The target is a DUF427 domain-containing protein from the bacterial family Devosiaceae, and the sequence used here may represent a single domain of it. Its site is a surface of strands, loops and a short helical stretch, against which a nanobody (VHH) is modelled.

Target sequence: MAQQQCLDKDIKIRPAEGRVHVFFDDAEIISSTRALELDEEGCPLRLYIPLEDIRPDLLLDSDTKTTCPYKGEANYFNLRSATATAEDAAWYYPEPCPLVEDIRHHVAFYGDRVRFERSEI

Starting nanobody: QVQLQESGGGLVQAGGSLRLSCKASGILLSSNYNTWYRQAPGKERELVALILTATLQSTVDSVKGRFTISRDNVQNTVYLEMNNLKPEDTAVYYCNARPRKSAEEYWGQGTQVTVSS

Structure prediction before any mutation:
């Protein structure tokens, strides 16, 4: 039985207000009204997009994995458009720690690889 | 030659259930992203459910709690179990497979689901 170490941290998860737009290579690739905000002390605010709001053709598996003692092991995707690719631009937690269970089946993106905009519904 | 064959569609009364199957040959579904789409007449094809990895899957909000996607790796078949069907679920349902690391994708020919009130 694999042991997962999950330490406590002040992490808040809440629905993002409005519509989250994600742009890659100057094109809108995601428009979601169901994103989550993950607010972790000492970290930039992260937006987690539900998988069903992401076209599968944008994502290619990456072999990169990292481990967060508060969230668990992250798997990565490369982000691909018709004309550009960004390596390890997105990640998800296959088995998120209990503290952050709500991000299960959500994907996050680095803000230096994509551009986020918000609009009211 | 890669082939995806959907089956299990048909006519059902509202509140009923159907199980769609997508059997693959020429590829392993476990090495692909697996997706169900549907298309109603005059509308664009829309995502219904997907499996990207063994631990990353989802259904869209309009069918959440009613539809379940699953895969049998021995039978090389992806399923869509549809419960509590509604007339708005009427559409042609398509199976899609895409290798995890390439843009190549494969489509089935579709299976009709018709839900009468």
């Amino acid at each position: 039985m694999a042991q997962q170490q999950c330490l406590d941290k002040d992490i808040k998860i809440r629905p993002a207000e409005g519509r989250v737009h994600v742009f890659f290579d100057d094109a809108e690739i995601i428009s979601s009204t169901r994103a989550l905000e993950l607010d972790e002390e000492g970290c930039p605010l992260r937006l987690y997009i539900p998988l069903e709001d992401i076209r599968p053709d944008l994502l290619l598996d990456s072999d990169t994995k990292t481990t967060c003692p508060y969230k668990g092991e992250a798997n990565y995707f490369n982000l691909r458009s018709a004309t550009a690719t960004a390596e390890d631009a997105a990640w998800y937690y296959p088995e998120p720690c209990p503290l952050v269970e709500d991000i299960r089946h959500h994907v996050a993106f680095y803000g230096d690889r994509v551009r986020f905009e918000r609009s009211e519904i | 030659q890669v082939q995806l064959q959907e089956s299990g569609g048909g006519l059902v009364q509202a509140g009923g259930s159907l199980r769609l199957s997508c059997k693959a040959s020429g590829i392993l579904l476990s090495s692909n992203y697996n997706t169900w789409y549907r298309q109603a007449p005059g509308k664009e094809r829309e995502l219904v459910a997907l499996i990207l990895t063994a631990t990353l899957q989802s259904t869209v909000d309009s069918v959440k709690g009613r539809f379940t996607i699953s895969r049998d790796n021995v039978q090389n078949t992806v399923y869509l179990e549809m419960n509590n069907l509604k007339p708005e679920d009427t559409a042609v349902y398509y199976c899609n497979a895409r290798p995890r690391k390439s843009a190549e994708e494969y489509w089935g020919q579709g299976t009709q689901v018709t839900v009468s009130s």

Residues are numbered sequentially along each chain rather than by an antibody scheme. All structures and outcomes described here are computed predictions, and none has been tested experimentally.

In the starting complex, the nanobody's CDR2 lies against target L51, E52, F77, Y92, P94 and H105, while its framework residues L47 and K64 also meet target E52. CDR1 and CDR3 engage the target strand carrying L59 and D61, along with the nearby loop residue D63. Each variant is made from, and compared with, the best nanobody so far, called the parent.

The first variant is Y33D+T55L+S58P. In the parent, Y33 of CDR1 rests on target L59 and hydrogen-bonds to the backbone of L59 and D61 and to the D61 side chain. In CDR2, T55 touches target P94, and S58 sits against target L51 and E52, hydrogen-bonding to the latter. The variant ranks far lower, with no reliable placement on the target. An aspartate beside target D61 and a proline in CDR2 are both plausible causes, but the effects cannot be separated.

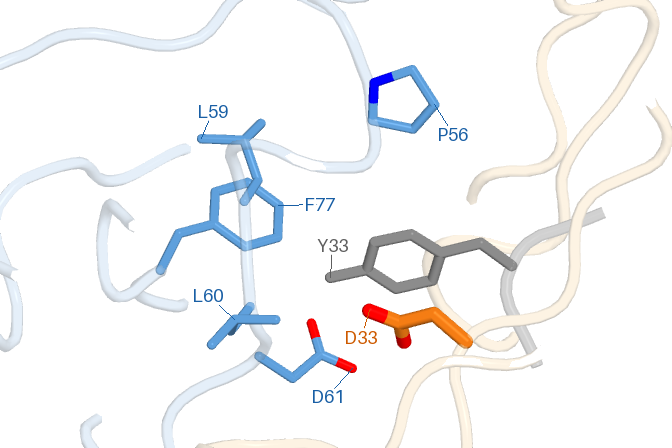
Y33D beside target L59, D61 and F77, with the old side chain gray, the new one orange and target residues blue. These views use one predicted model apiece and draw its polar contacts as dashes; only those that persist from model to model count as bonds in the text.

Q57I changes a CDR2 residue whose backbone hydrogen-bonds to target H105. It is predicted to bind far worse, and the model finds no convincing complex. Isoleucine could in principle make the same bond, so the contacts do not explain the loss, although its branched side chain may alter the local backbone conformation.

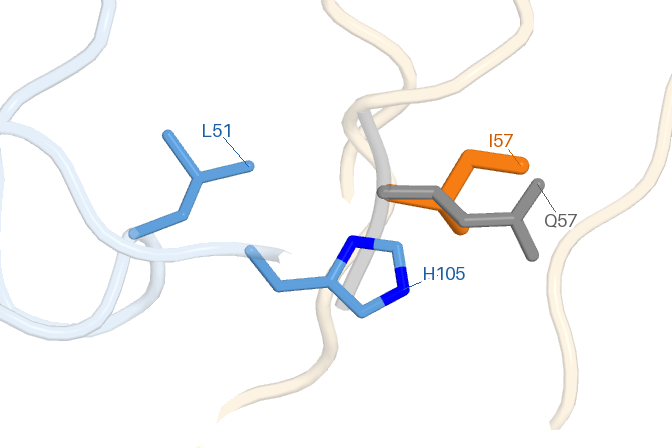
Q57I with target L51 and H105.

L56V shortens the neighbouring CDR2 leucine, which nestles among target L51, F77, Y92 and H105. The mutation is expected to reduce affinity sharply. No dependable binding mode remains, perhaps because valine, though hydrophobic, cannot reach far enough into this largely aromatic pocket.

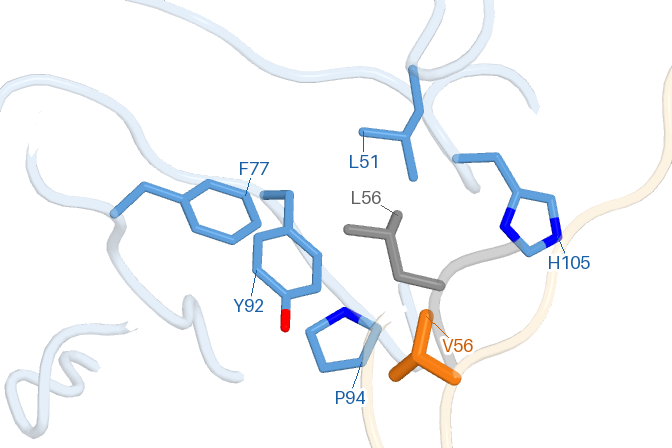
L56V among target L51, F77, Y92 and H105.

L56T puts threonine in place of the same leucine, facing the same pocket. This variant ranks far below the parent, and its position on the target is uncertain. Threonine resembles valine in shape, so it probably shares the lack of reach while adding a hydroxyl that is costly to bury.

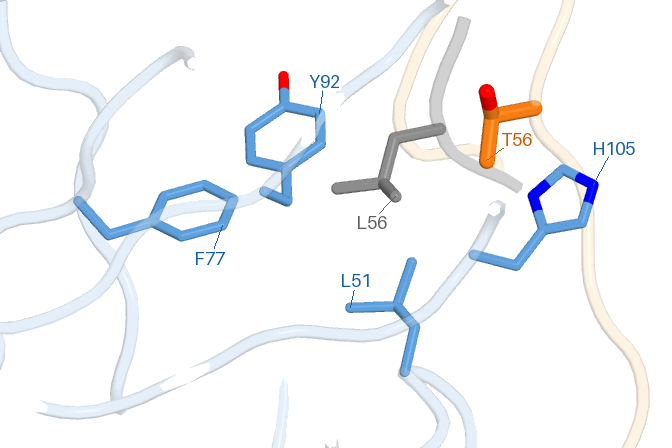
L56T among target L51, F77, Y92 and H105.

In CDR3, R100W replaces an arginine that lies against target D61, forming a salt bridge and a backbone-to-backbone hydrogen bond with it. The variant ranks about level with the parent and is not retained. The nanobody docks differently, however, with W100 against target I29, R55 and P56. The tie therefore compares different arrangements and does not show that the arginine is dispensable in the original one.

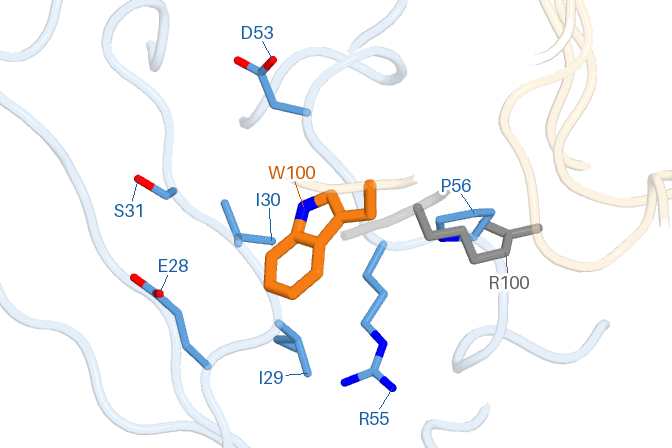
R100W near target I29, R55 and P56, with the old binder laid onto the new pose.

L52I exchanges a CDR2 leucine that touches target L51 for its isomer. By the model, this variant is much less likely to bind, and no well-defined complex emerges. Since size and hydrophobicity hardly change, the likely difficulty is shape, as isoleucine branches closer to the backbone.

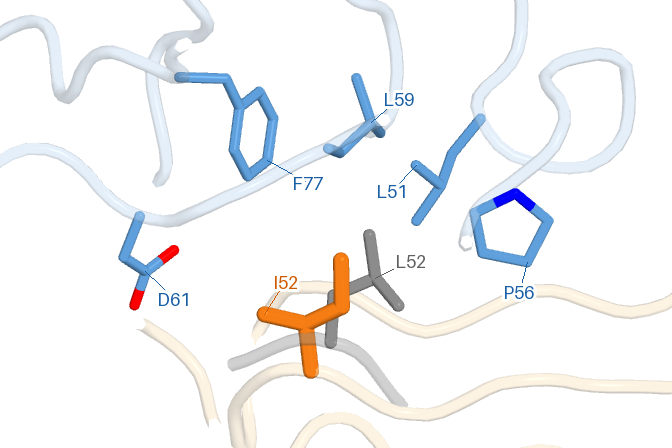
L52I with target L51, P56, L59 and F77.

R98L alters a CDR3 arginine that only grazes P56 and D57 in the target's helical stretch. It is predicted to bind better and becomes the new parent. L98 settles against both residues, suggesting that a compact nonpolar side chain suits the proline ring better than a long charged one, even with an aspartate nearby.

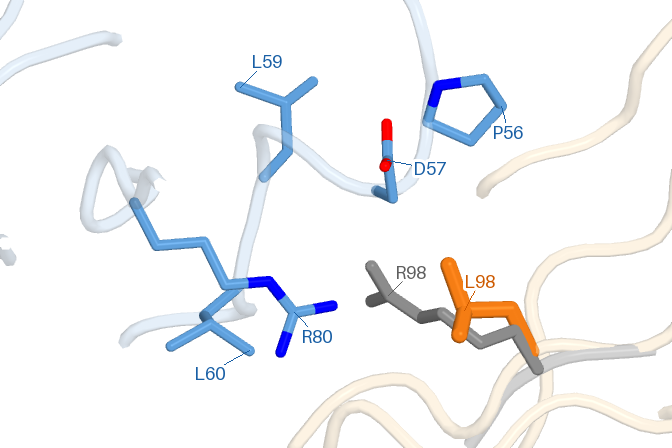
R98L beside target P56 and D57.

On this background comes Y33R+T55A+L56W. The parent's Y33 keeps its hydrogen bonds to the target strand and rests on target P56 and L59. Its T55 touches target P94 and makes a backbone hydrogen bond to H105, and its L56 occupies the aromatic pocket. The combination is predicted to destabilize the complex severely, leaving no trustworthy pose. Tryptophan may be too large for the pocket, and arginine may not reproduce the tyrosine's fit, but no single mutation can be blamed.

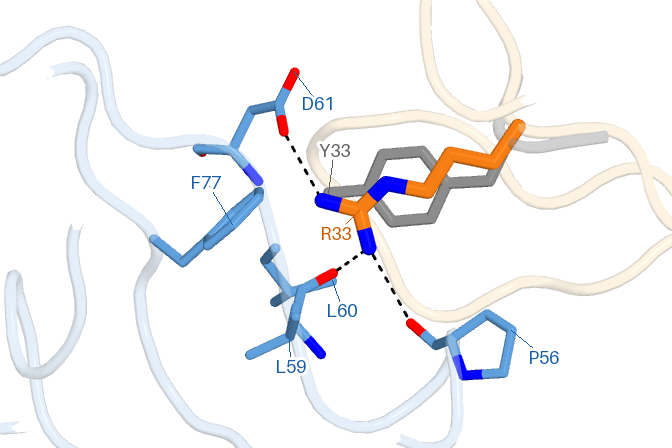
Y33R with target P56, L59 and D61.

L52M+T55K+S58A falls entirely within CDR2. In the parent, L52 touches target L51 and P56, T55 meets target P94 and H105, and S58 lies against target L51 and E52 with a hydrogen bond to E52. The variant ranks higher, and all three mutations are carried forward with R98L.

M52 keeps the leucine's contacts and extends to target L59 and F77. K55 loses the backbone bond to target H105 but lies along P94 and E95, forming a salt bridge with E95. A58 stays against target L51 and E52 without the hydrogen bond, and binder L50 loses contact with E52. Broader hydrophobic packing and the new charge pair plausibly outweigh these losses, though each mutation's share is unknown.

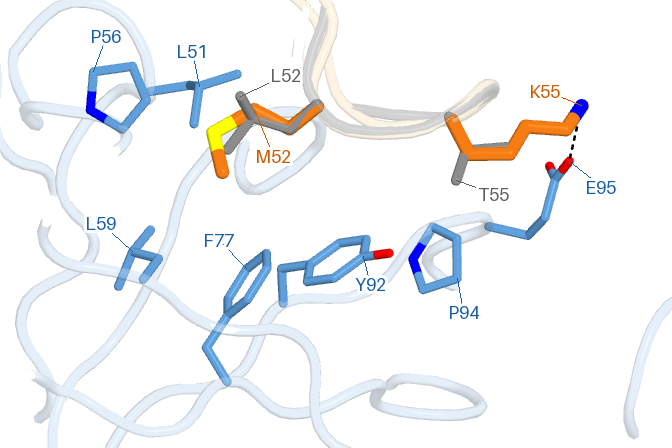
L52M and T55K with target L51, L59, F77, P94 and E95.

P99G removes a CDR3 proline that has no persistent contact with the target. It is expected to enhance affinity and is incorporated into the parent. G99 itself only brushes target L60, but binder Y33 gains contact with target F77. The benefit may thus be indirect, with a more flexible CDR3 allowing nearby residues to settle more closely.

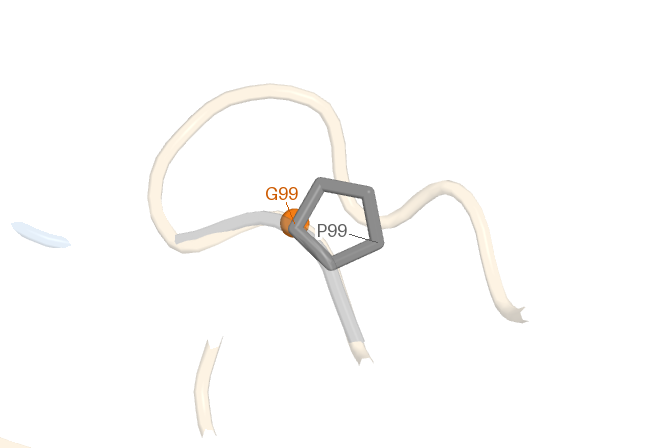
P99G, with no target residue close enough to be drawn.

L98M replaces the leucine now resting on target P56 and D57. Predicted binding is essentially unchanged, and the parent keeps its leucine. Methionine touches the same residues, so this patch appears to accept either nonpolar side chain.

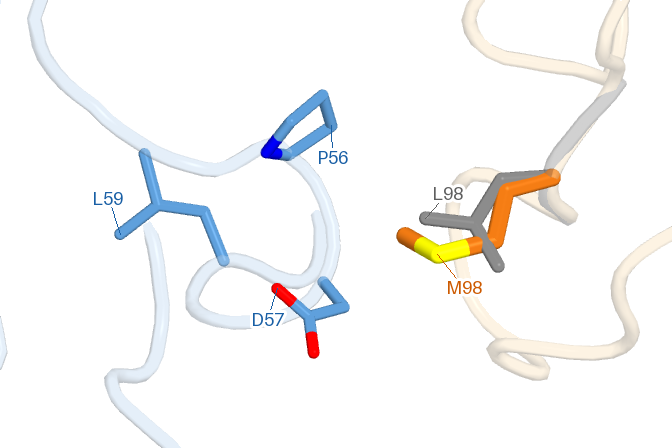
L98M beside target P56, D57 and L59.

T53D introduces a charge at a CDR2 threonine that hydrogen-bonds to target Y92. The variant ranks about the same and is not adopted. D53 preserves a hydrogen bond to the tyrosine, which suggests that either small polar residue can serve and that the charge brings no net benefit.

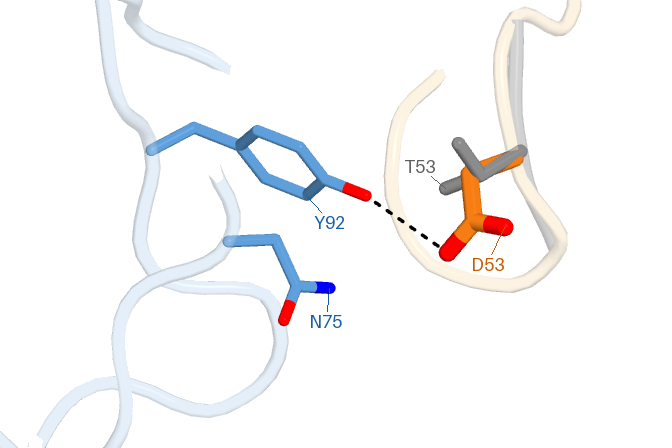
T53D with target N75 and Y92.

T59I affects a CDR2 threonine in marginal contact with target E52. The model finds it about as likely to bind as the parent, which stays in place. Isoleucine makes equally little contact, consistent with a peripheral position where the exchange matters little.

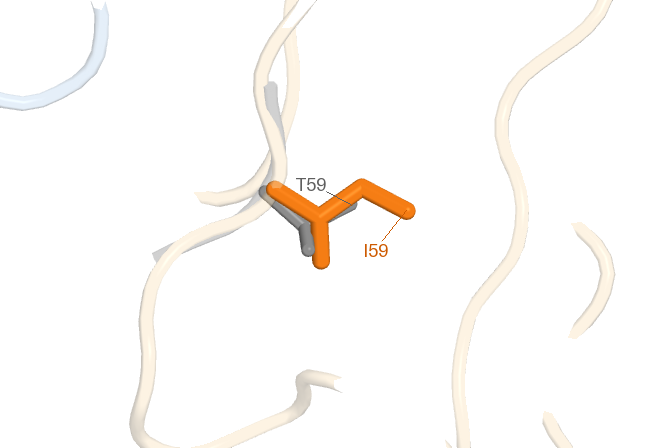
T59I, with no target residue near enough to appear.

A58V enlarges the alanine lying against target L51 and E52. It is predicted to bind far worse. Valine still touches both residues, but binder K64 loses its salt bridge to target E52, and binder Y33 loses contact with target F77. Since serine and alanine are both accommodated, the bulkier, branched valine probably acts as a wedge that shifts other parts of the interface.

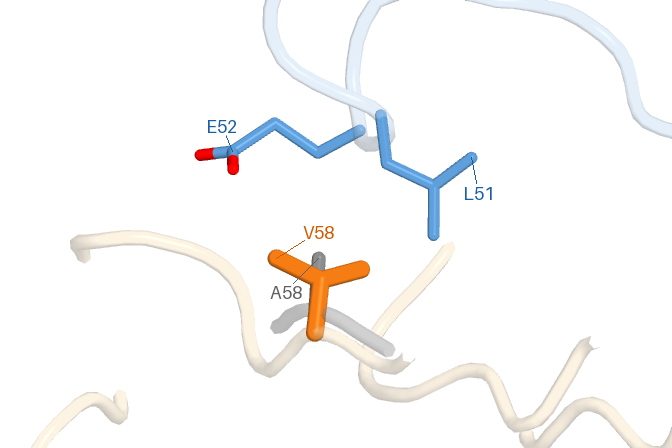
A58V against target L51 and E52.

Q57P returns to the glutamine whose backbone bonds to target H105. The variant ranks far lower and cannot be placed reliably. Proline restricts the backbone and lacks an amide hydrogen, either of which could disturb that bond. Together with Q57I, the result suggests that this position is sensitive to residues that constrain the main chain.

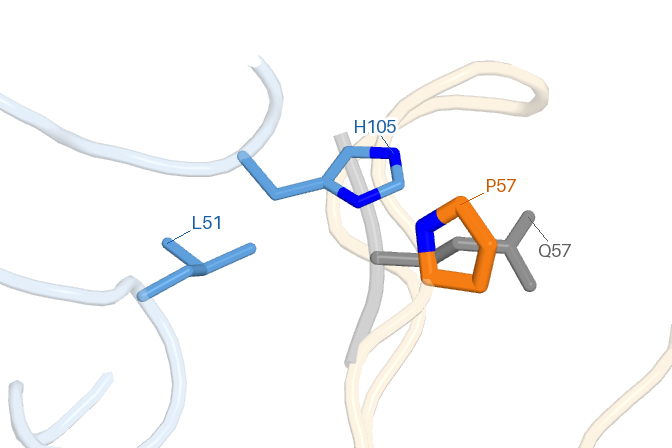
Q57P with target L51 and H105.

L50E puts a carboxylate where a CDR2 leucine rests on target L51 and P56. It is predicted to destabilize the complex strongly. E50 retains contact only with target L51, while binder Y33 loses its hydrogen bond to the target D61 side chain and its contact with F77. A negative charge is probably unwelcome on this nonpolar patch, particularly with target E52 close by.

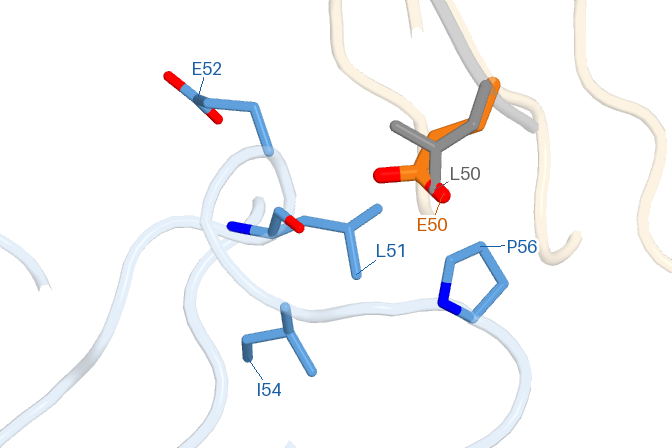
L50E near target L51, E52 and P56.

A58Q+K101L+A103L spans CDR2 and CDR3. The parent's A58 abuts target L51 and E52, its K101 lies on target D61 and forms a salt bridge with D63, and its A103 lightly touches target L60 and R80. By the model, the variant is far less likely to bind, and it has no settled pose. Crowding at position 58 would agree with A58V, and removing the lysine's charge may add to the cost, but neither effect is isolated here.

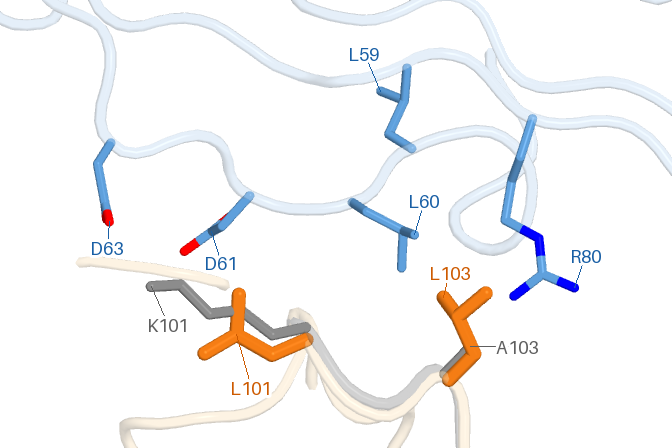
K101L and A103L near target L60, D61, D63 and R80, with the variant laid onto the parent's pose.

L56N substitutes an amide for the leucine held among target L51, F77, Y92 and H105. It is expected to reduce affinity greatly, and no credible complex is obtained. Asparagine roughly resembles leucine in outline but is polar. Taken with the valine and threonine variants, this suggests that the pocket needs both reach and hydrophobicity.

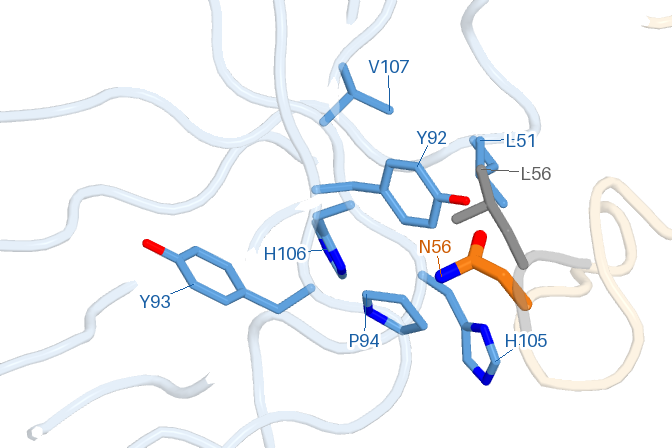
L56N with target L51, Y92, H105 and V107.

The best design overall is L52M+T55K+S58A+R98L+P99G, which ranks far higher than the starting nanobody and has a confidently predicted interface.

Final nanobody: QVQLQESGGGLVQAGGSLRLSCKASGILLSSNYNTWYRQAPGKERELVALIMTAKLQATVDSVKGRFTISRDNVQNTVYLEMNNLKPEDTAVYYCNALGRKSAEEYWGQGTQVTVSS

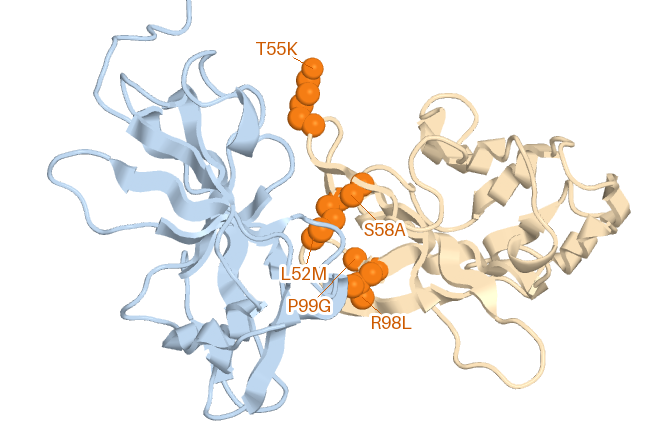
The final complex, with the target pale blue, the binder pale orange and the side chains that differ from the start as orange spheres.

Against this target, the predictions favor a closely fitted hydrophobic centre supplied mainly by CDR2. Leucine at binder position 56 fills the pocket of target L51, F77, Y92 and H105, and leucine at 50 covers target L51 and P56. Methionine at 52, introduced alongside other mutations, reaches target L51, L59 and F77. Tyrosine at 33 combines packing with hydrogen bonds to the target strand, and leucine or methionine at 98 suits target P56 and D57. Position 58 is best kept small, and glycine is preferred to proline at 99.

Around this centre, the favored design pairs basic residues with the target's acidic ones: binder K55 with E95, K64 with E52, R100 with D61 and K101 with D63, although the individual value of these pairs is not established. Threonine or aspartate at binder position 53 can hydrogen-bond to target Y92, and glutamine at 57 is compatible with the backbone bond to target H105. The predictions argue against shorter or polar residues at 56, a negative charge at 50, proline at 57, and side chains that branch next to the backbone at 52, 56, 57 or 58, where even a chemically conservative exchange can carry a large predicted cost.